# Side-chain changes in a minibinder against a Caenorhabditis Up-regulated in Daf-2 domain-containing protein

The target was an Up-regulated in Daf-2 domain-containing protein from Caenorhabditis, and the sequence used may be a single domain of it.

Target sequence: MSTDSSDPPPPQAKTCTAYIDVENKSSHLFKFQVLHQYTGDDVDDSGWHLMKPNEKKYVMKVNYRVGIFTTGTDNWKVHGKKVVEKTENGEKKLVDGEDWRSGTGVAVDWKKHTLRSEDNEATTTIKVFETEVQFDSPSGVSTTSFYRHDKS

The site spanned several strands and adjoining loops. It offered nonpolar surface at target L29, L50, Y58, L94 and V95, among charged residues such as K31, D45, K61, E85 and D96.

Starting 64-residue minibinder: QKLTFAEAEAELEEIQKQLDEYFDKHGLNGPAKKVQELYKRRNEVIEQLMEALYAEMLKEREQQ

Predicted starting complex, target first:
């Protein structure tokens, strides 16, 4: 019965924070949005960020947990809108074009890239190439496809 | 009130600072209204940044 202060507290996961950069490694102007979810948490959403080719920007912080008694994982989605020049009513301007997403196909898949203790208070860089997305953390690198997702 | 390229970039940096400060104080589960307002403003600034960027692209093309 007794759960007073004399008992050791149950083991608890350590809450960690990572800083998330996106780097546009494609040759195209894009808007990027990053989603992150640690198991059981709300989804973290960076909002949209406009990025020129070869530009790198900080987009958000995310929280996660580590520890031998944790079963959670970190899962990610990267959405892209290729920004293109278009003529509307005789006027040229930049507009959102093709919709691109990280993942492997017909359905948008969350990509698992689990953050570790080494990633705490460090930067994870999401590098977006022409046809793949790389999650580059101090603890390791994961890669998935980057594919055009438009429905017409 | 249109922003210049530099003004738009500065506003985006300010919005990001406010988002970071909000999450530092309230955690990632804080009230959605403030975050939604900042995201809405971000989207508005990005549209102006696209206009400014296109103007710069045209200027560079004319110099070639």
């Amino acid at each position: 019965m007794s759960t007073d202060s004399s008992d050791p507290p149950p083991p608890q996961a350590k809450t960690c924070t990572a800083y998330i950069d996106v780097e546009n490694k494609s040759s195209h102007l894009f808007k990027f949005q990053v989603l992150h979810q640690y198991t059981g948490d709300d989804v973290d959403d960076s909002g949209w960020h406009l990025m020129k080719p070869n530009e790198k920007k900080y987009v958000m912080k995310v929280n996660y947990r580590v520890g031998i008694f944790t079963t959670g994982t970190d899962n990610w989605k990267v959405h892209g809108k290729k920004v293109v020049e278009k003529t509307e009513n005789g006027e040229k301007k930049l507009v959102d074009g093709e919709d691109w997403r990280s993942g492997t196909g017909v359905a948008v898949d969350w990509k698992k890239h689990t953050l570790r203790s080494e990633d705490n208070e460090a930067t994870t860089t999401i590098k977006v190439f022409e046809t793949e997305v790389q999650f580059d953390s101090p603890s390791g690198v994961s890669t998935t496809s980057f594919y055009r997702h438009d429905k017409s | 009130q249109k922003l210049t390229f530099a003004e738009a970039e500065a506003e985006l940096e300010e919005i990001q600072k406010q988002l970071d400060e909000y999450f530092d104080k309230h955690g990632l589960n804080g009230p959605a209204k403030k975050v939604q307002e900042l995201y809405k403003r971000r989207n508005e600034v990005i549209e102006q940044l696209m206009e400014a960027l296109y103007a710069e692209m045209l200027k560079e093309r004319e110099q070639q």

In the starting design, helix 1 lay against target Y58 and K61, and a loop led on to helix 2, which ran from target D45 past L50 and L94 to E85. All structures and outcomes were computed rather than measured, with binding judged by how a model rated each predicted interface.

## Mutant 1: P31K

P31K, in the binder's loop, ranked about the same as the starting design and was not kept. Neither proline nor lysine made lasting contact with the target.

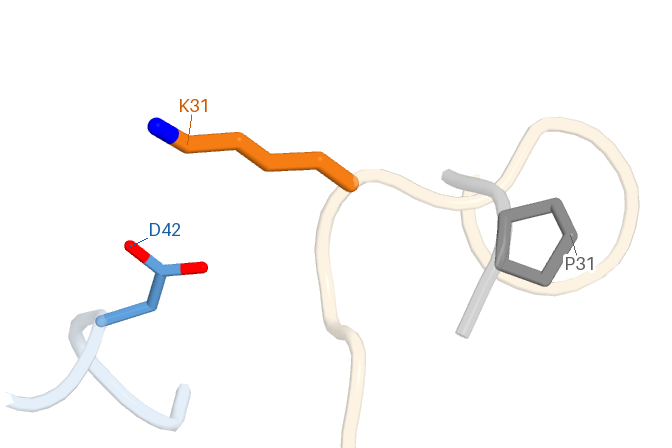
P31K near target D42, with the old binder laid onto the new pose, the old side chain in gray, the new one in orange and the target in blue. Only one of the repeated predictions is pictured each time, with dashes for its possible hydrogen bonds; only those that persist from model to model count as bonds in the text.

## Mutant 2: Y54I

The calculation strongly disfavored Y54I. On helix 2, the tyrosine had hydrogen-bonded to target E85 and rested against E85, K92, K93 and L94. With isoleucine the binder could not be placed reliably. A shorter side chain that branches at its beta carbon, next to the backbone, may have been unable to span this patch.

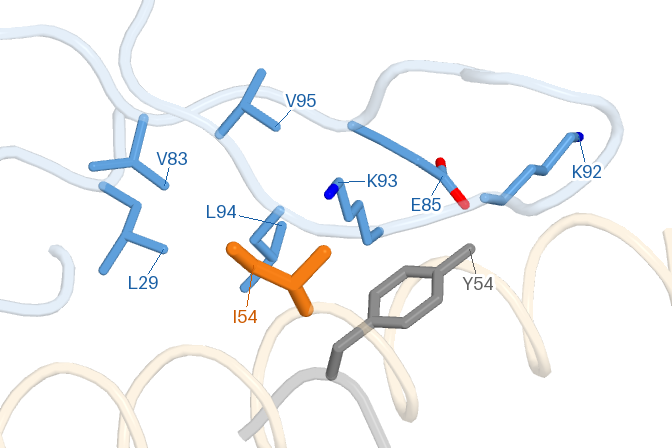
Y54I laid onto the earlier design's pose, with target residues including E85, K92, K93 and L94.

## Mutant 3: R61E

R61E was predicted to destabilize the complex severely. Binder R61, near the end of helix 2, had formed a salt bridge with target E85, and the mutant gave no dependable binding arrangement. Reversing the charge probably turned that attraction into repulsion.

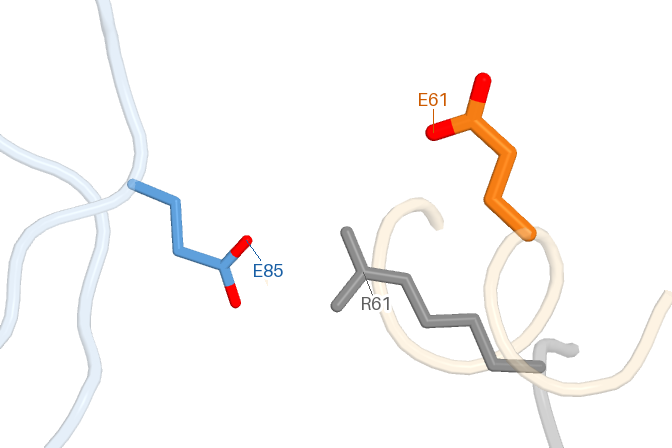
R61E laid onto the earlier design's pose, beside target E85.

## Mutant 4: Q16I

With Q16I in helix 1, the modelled interaction got weaker. Glutamine had lain against target Y58, while isoleucine touched both Y58 and H49. Elsewhere, binder E9 gained a salt bridge to target K57, and binder R42 traded its hydrogen bond to target H49 for bonds to the backbone of D45 and S46. Binder Y39 lost its bond to target D45, and binder I46 left target K31. The rearrangement may have cost more than the added contacts returned.

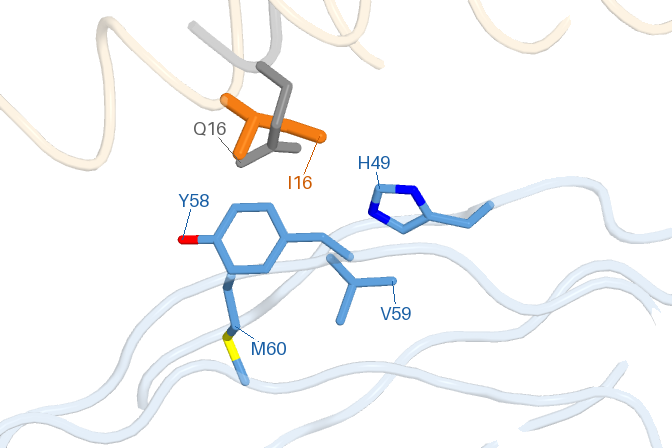
Q16I with target H49, Y58, V59 and M60.

## Mutant 5: Y54M

Y54M ranked better than the start and became the best design so far. Methionine gave up the hydrogen bond to target E85 but still covered E85, K92, K93 and L94. Its flexible, unbranched chain may have fitted well against the leucine and the hydrocarbon stems of the charged residues. The other shifts did not explain the gain: binder R61 came near the like charge of target K92, and binder L28, I46 and L53 lost contact with target V62, K31 and K52, respectively.

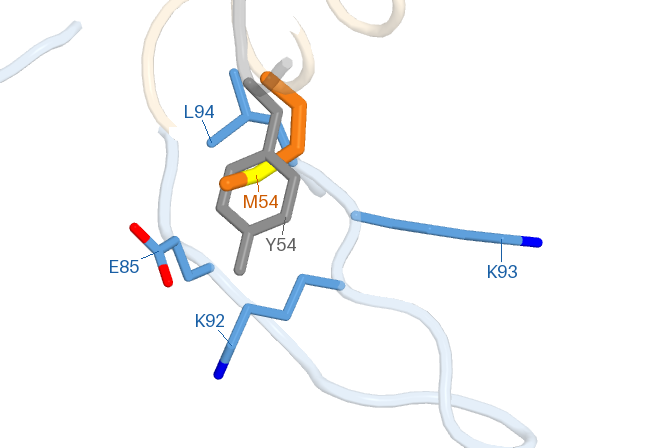
Y54M with target E85, K92, K93 and L94.

## Mutant 6: L53F

L53F was far inferior by the score to the Y54M design. On helix 2, leucine had nestled against target L29 and L94. Phenylalanine kept both partners and added K52, so no lost contact accounted for the drop. The larger, flat ring may have suited the space poorly.

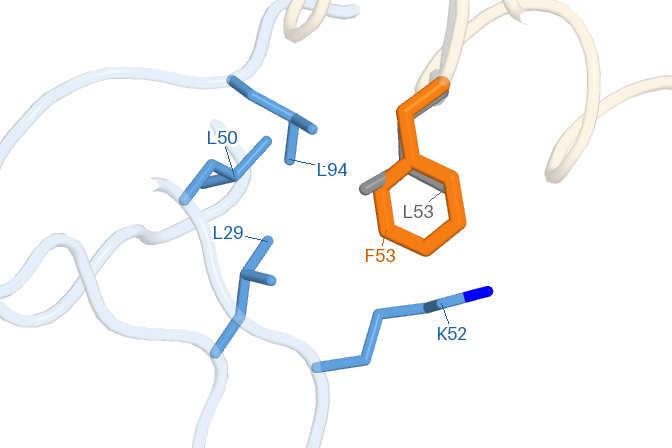
L53F among target L29, L50, K52 and L94.

## Mutant 7: L53A

The modelled interaction also got much weaker with L53A. Where leucine had sat against target L29 and L94, alanine only grazed L50 and L94, probably leaving nonpolar surface uncovered. Binder M50 picked up target V83, while binder R42 lost a hydrogen bond to the backbone of target W48.

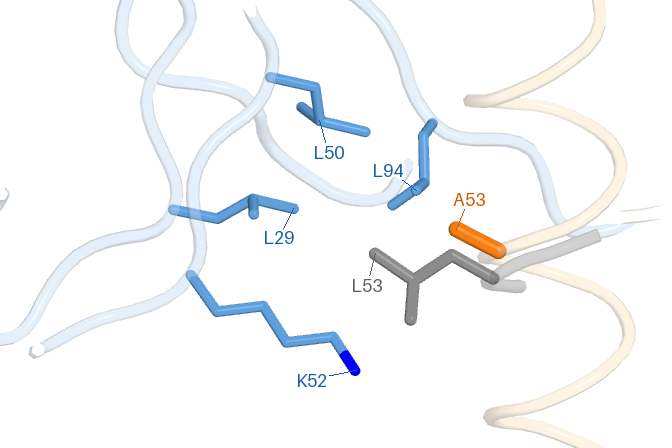
L53A among target L29, L50, K52 and L94.

## Mutant 8: M50V

M50V ranked far worse than the best design so far. From the middle of helix 2, methionine had reached target K31, L50, L94 and V95. The valine mutant had no trustworthy pose, so its contacts were unknown. Valine was plausibly too short for this patch, and it is also less suited to a helix.

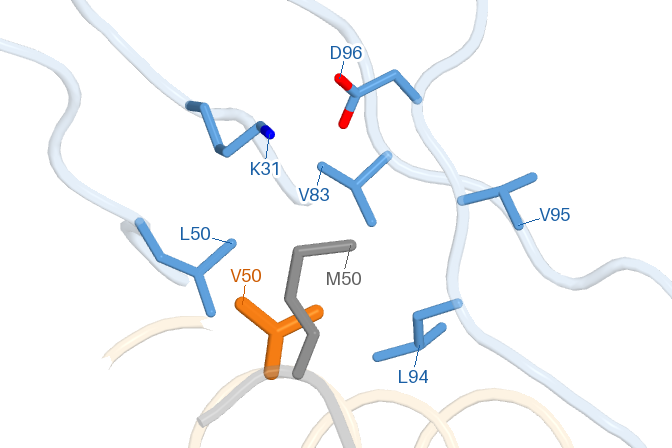
M50V laid onto the earlier design's pose, with target residues including K31, L50, L94 and V95.

## Mutant 9: G30T

The loop change G30T was predicted to stabilize the complex and was carried forward with Y54M. Neither glycine nor threonine held a consistent contact with the target at this stage. However, binder L28 regained target V62, and binder R42 added a hydrogen bond to the backbone of target S46. The benefit may have been indirect, since replacing glycine narrows the range of shapes a loop can adopt.

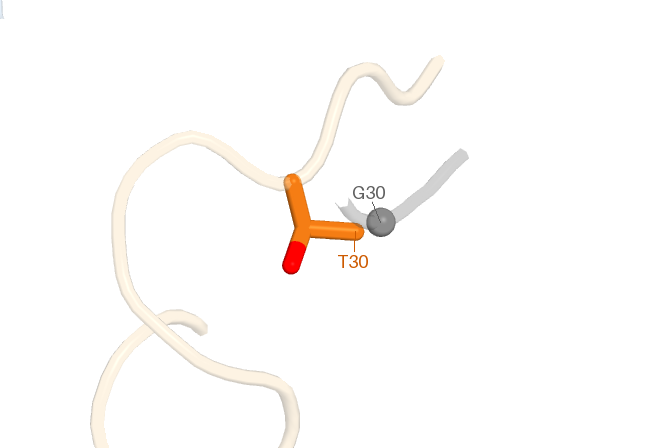
G30T, with no target residue close enough to be drawn.

## Mutant 10: Y39T

Y39T left the modelled interaction essentially unchanged, so tyrosine stayed. This helix 2 residue had hydrogen-bonded to the backbone of target D45, whereas threonine merely brushed G47. Binder R42 also lost its bond to target S46. New packing of binder I46 against target W48, and of binder M50 against target V83, may have offset these losses.

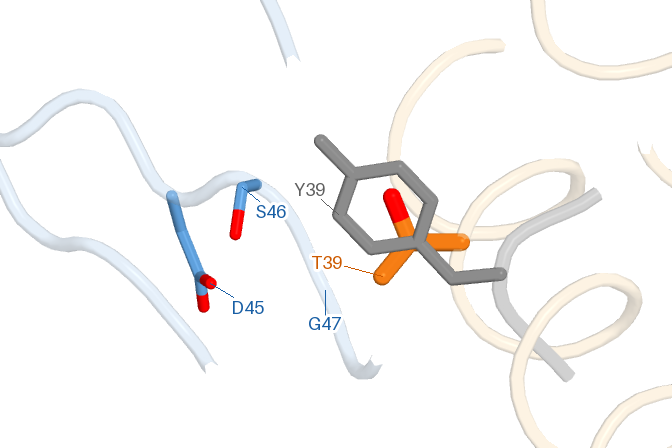
Y39T beside target D45, S46 and G47.

## Mutant 11: M50K

M50K was disfavored by the calculation. Lysine kept methionine's contacts with target L50 and L94 and formed a salt bridge with D96, but it lost V95 and brought a positive charge close to target K31. The salt bridge from binder E47 to that lysine disappeared, as did the hydrogen bond from binder Y39 to target D45. Binder F5 and I46 gained contacts with target K52 and W48, respectively. On balance, a charge in this partly nonpolar patch seemed to cost more than its salt bridge repaid.

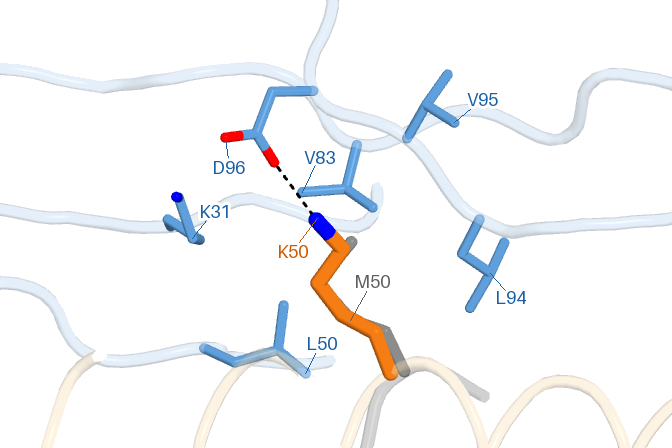
M50K with target K31, L50, V83, L94, V95 and D96.

## Mutant 12: M54V

M54V made the modelled interaction far weaker. Methionine had stretched across target E85, K92, K93 and L94, and with valine the binder's placement became uncertain. As with isoleucine earlier, a short, beta-branched side chain appeared to be the wrong shape here.

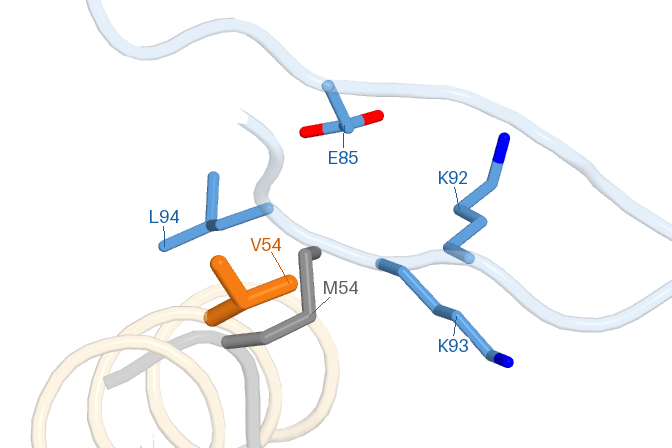
M54V laid onto the earlier design's pose, with target E85, K92, K93 and L94.

## Mutant 13: E47D

The calculation had no clear preference for or against E47D, and it was not adopted. Glutamate, on helix 2, had formed a salt bridge with target K31 while lying near the like charge of D96. The shorter aspartate hardly reached K31, and binder F5 gained contact with target K52. Losing an attraction and a repulsion together may have roughly cancelled out.

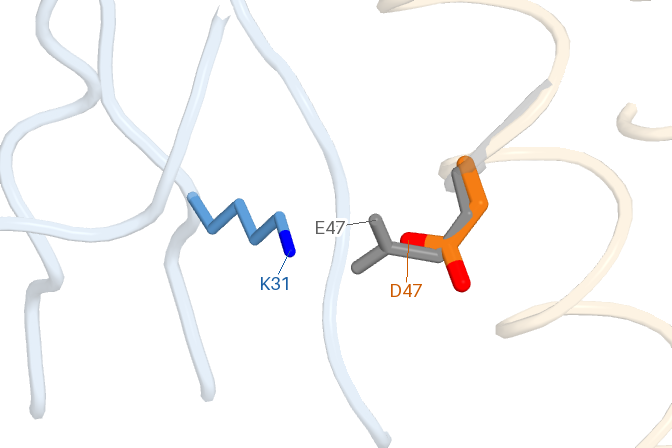
E47D beside target K31.

## Mutant 14: L53W

L53W was predicted to destabilize the complex greatly. Tryptophan kept leucine's contact with target L29 and added L50 and K52, but lost L94. Binder E9 was no longer near the like charge of target E55, yet that did not rescue the mutant. Taken with phenylalanine and alanine, the result suggested a space suited to leucine's size and shape.

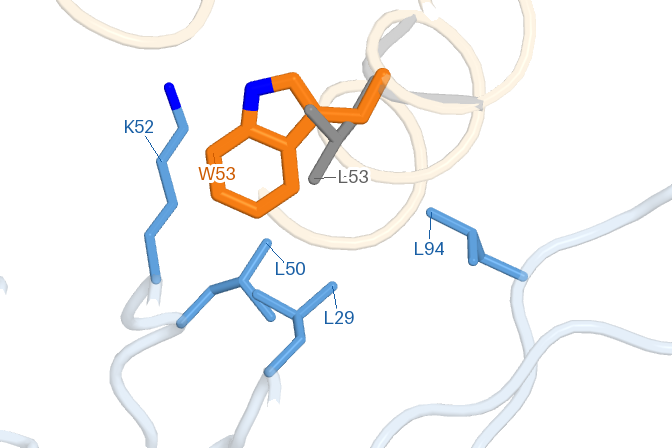
L53W among target L29, L50, K52 and L94.

## Mutant 15: P31K

Made this time alongside G30T and Y54M, P31K was superior by the score and became the best design so far. Proline had no persistent target contact, while lysine lightly touched target D42 and V43. Binder D20 lost its hydrogen bond and packing with target Y58.

These contacts offered little explanation. A positive charge may have suited the acidic target loop containing D42, D44 and D45, or removing proline may have let the binder's loop settle differently beside T30. Because the same change had been neutral in the starting design, its value appeared to depend on the rest of the sequence.

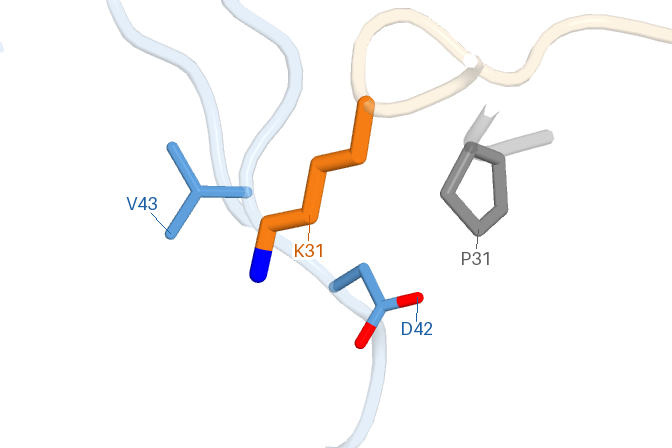
P31K near target D42 and V43.

## Mutant 16: Y39V

Y39V ranked worse than the design carrying G30T, P31K and Y54M. Tyrosine had hydrogen-bonded to the backbone of target D45 and lain along D45, S46 and G47, whereas valine only skimmed D45 and G47. Binder T30 lost a hydrogen bond that it had by then formed to the D45 backbone, and binder L28 moved from target K61 and V62 to D44. Binder D20 recovered its contacts with target Y58.

A looser hold around target D45 was a plausible cause. The similarly sized threonine had been tolerated, perhaps because it is polar, but it was tried before P31K was adopted, so the comparison was imperfect.

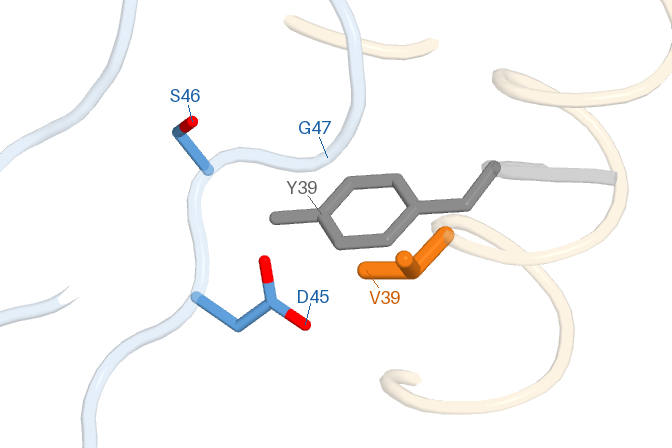
Y39V beside target D45, S46 and G47.

## Mutant 17: M54Y

M54Y, which restored the starting residue, ranked about level with the best design so far, and methionine was retained. Tyrosine covered the same target residues, E85, K92, K93 and L94, and renewed the hydrogen bond to E85. Binder R61 was no longer close to target K92, but binder L53 lost target L94. Methionine's earlier advantage thus seemed to depend on context.

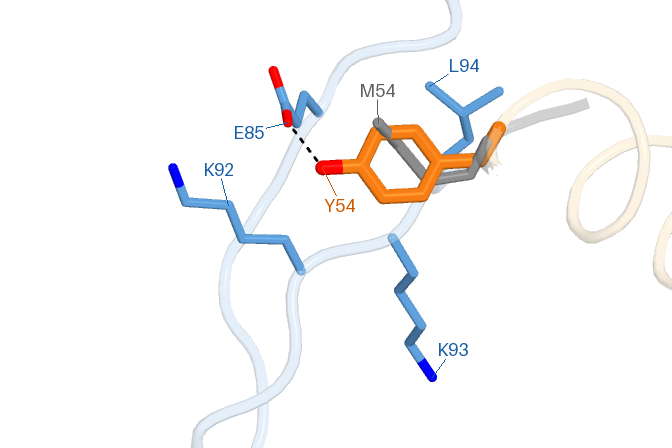
M54Y with target E85, K92, K93 and L94.

## The final design: G30T, P31K and Y54M

The best design overall carried G30T, P31K and Y54M. It ranked far better than the start, and its interface was predicted with confidence.

Final sequence: QKLTFAEAEAELEEIQKQLDEYFDKHGLNTKAKKVQELYKRRNEVIEQLMEALMAEMLKEREQQ

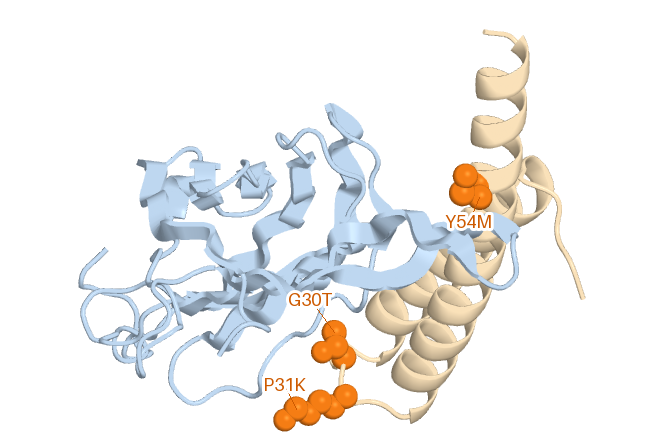
The whole final complex, with the target in pale blue, the binder in pale orange and the side chains changed by G30T, P31K and Y54M as orange spheres.

## What the predictions favored for this target

The most sensitive binder positions lay along helix 2. The predictions favored methionine at 50, reaching target L50, L94 and V95, and leucine at 53, against target L29 and L94. At 54 they favored methionine or tyrosine, both long enough to cover target E85 and K92 to L94. At 61, arginine paired with target E85 was much preferred to glutamate.

At the other end of the site, binder Y39 and R42 hydrogen-bonded to the target stretch from D45 to H49, binder Q16 lay on target Y58, and binder D24 paired with target K61. In the binder's loop, the calculation favored threonine at 30, and lysine at 31 once G30T and Y54M were present. Threonine at 39 and aspartate at 47 were tolerated without benefit.

The predictions argued against valine or lysine at binder position 50, alanine or a large aromatic at 53, short beta-branched residues at 54 and a negative charge at 61. Isoleucine at 16 and valine at 39 were also disfavored. Overall, they favored side chains of fitting length, shape and charge over those that simply touched more of the target.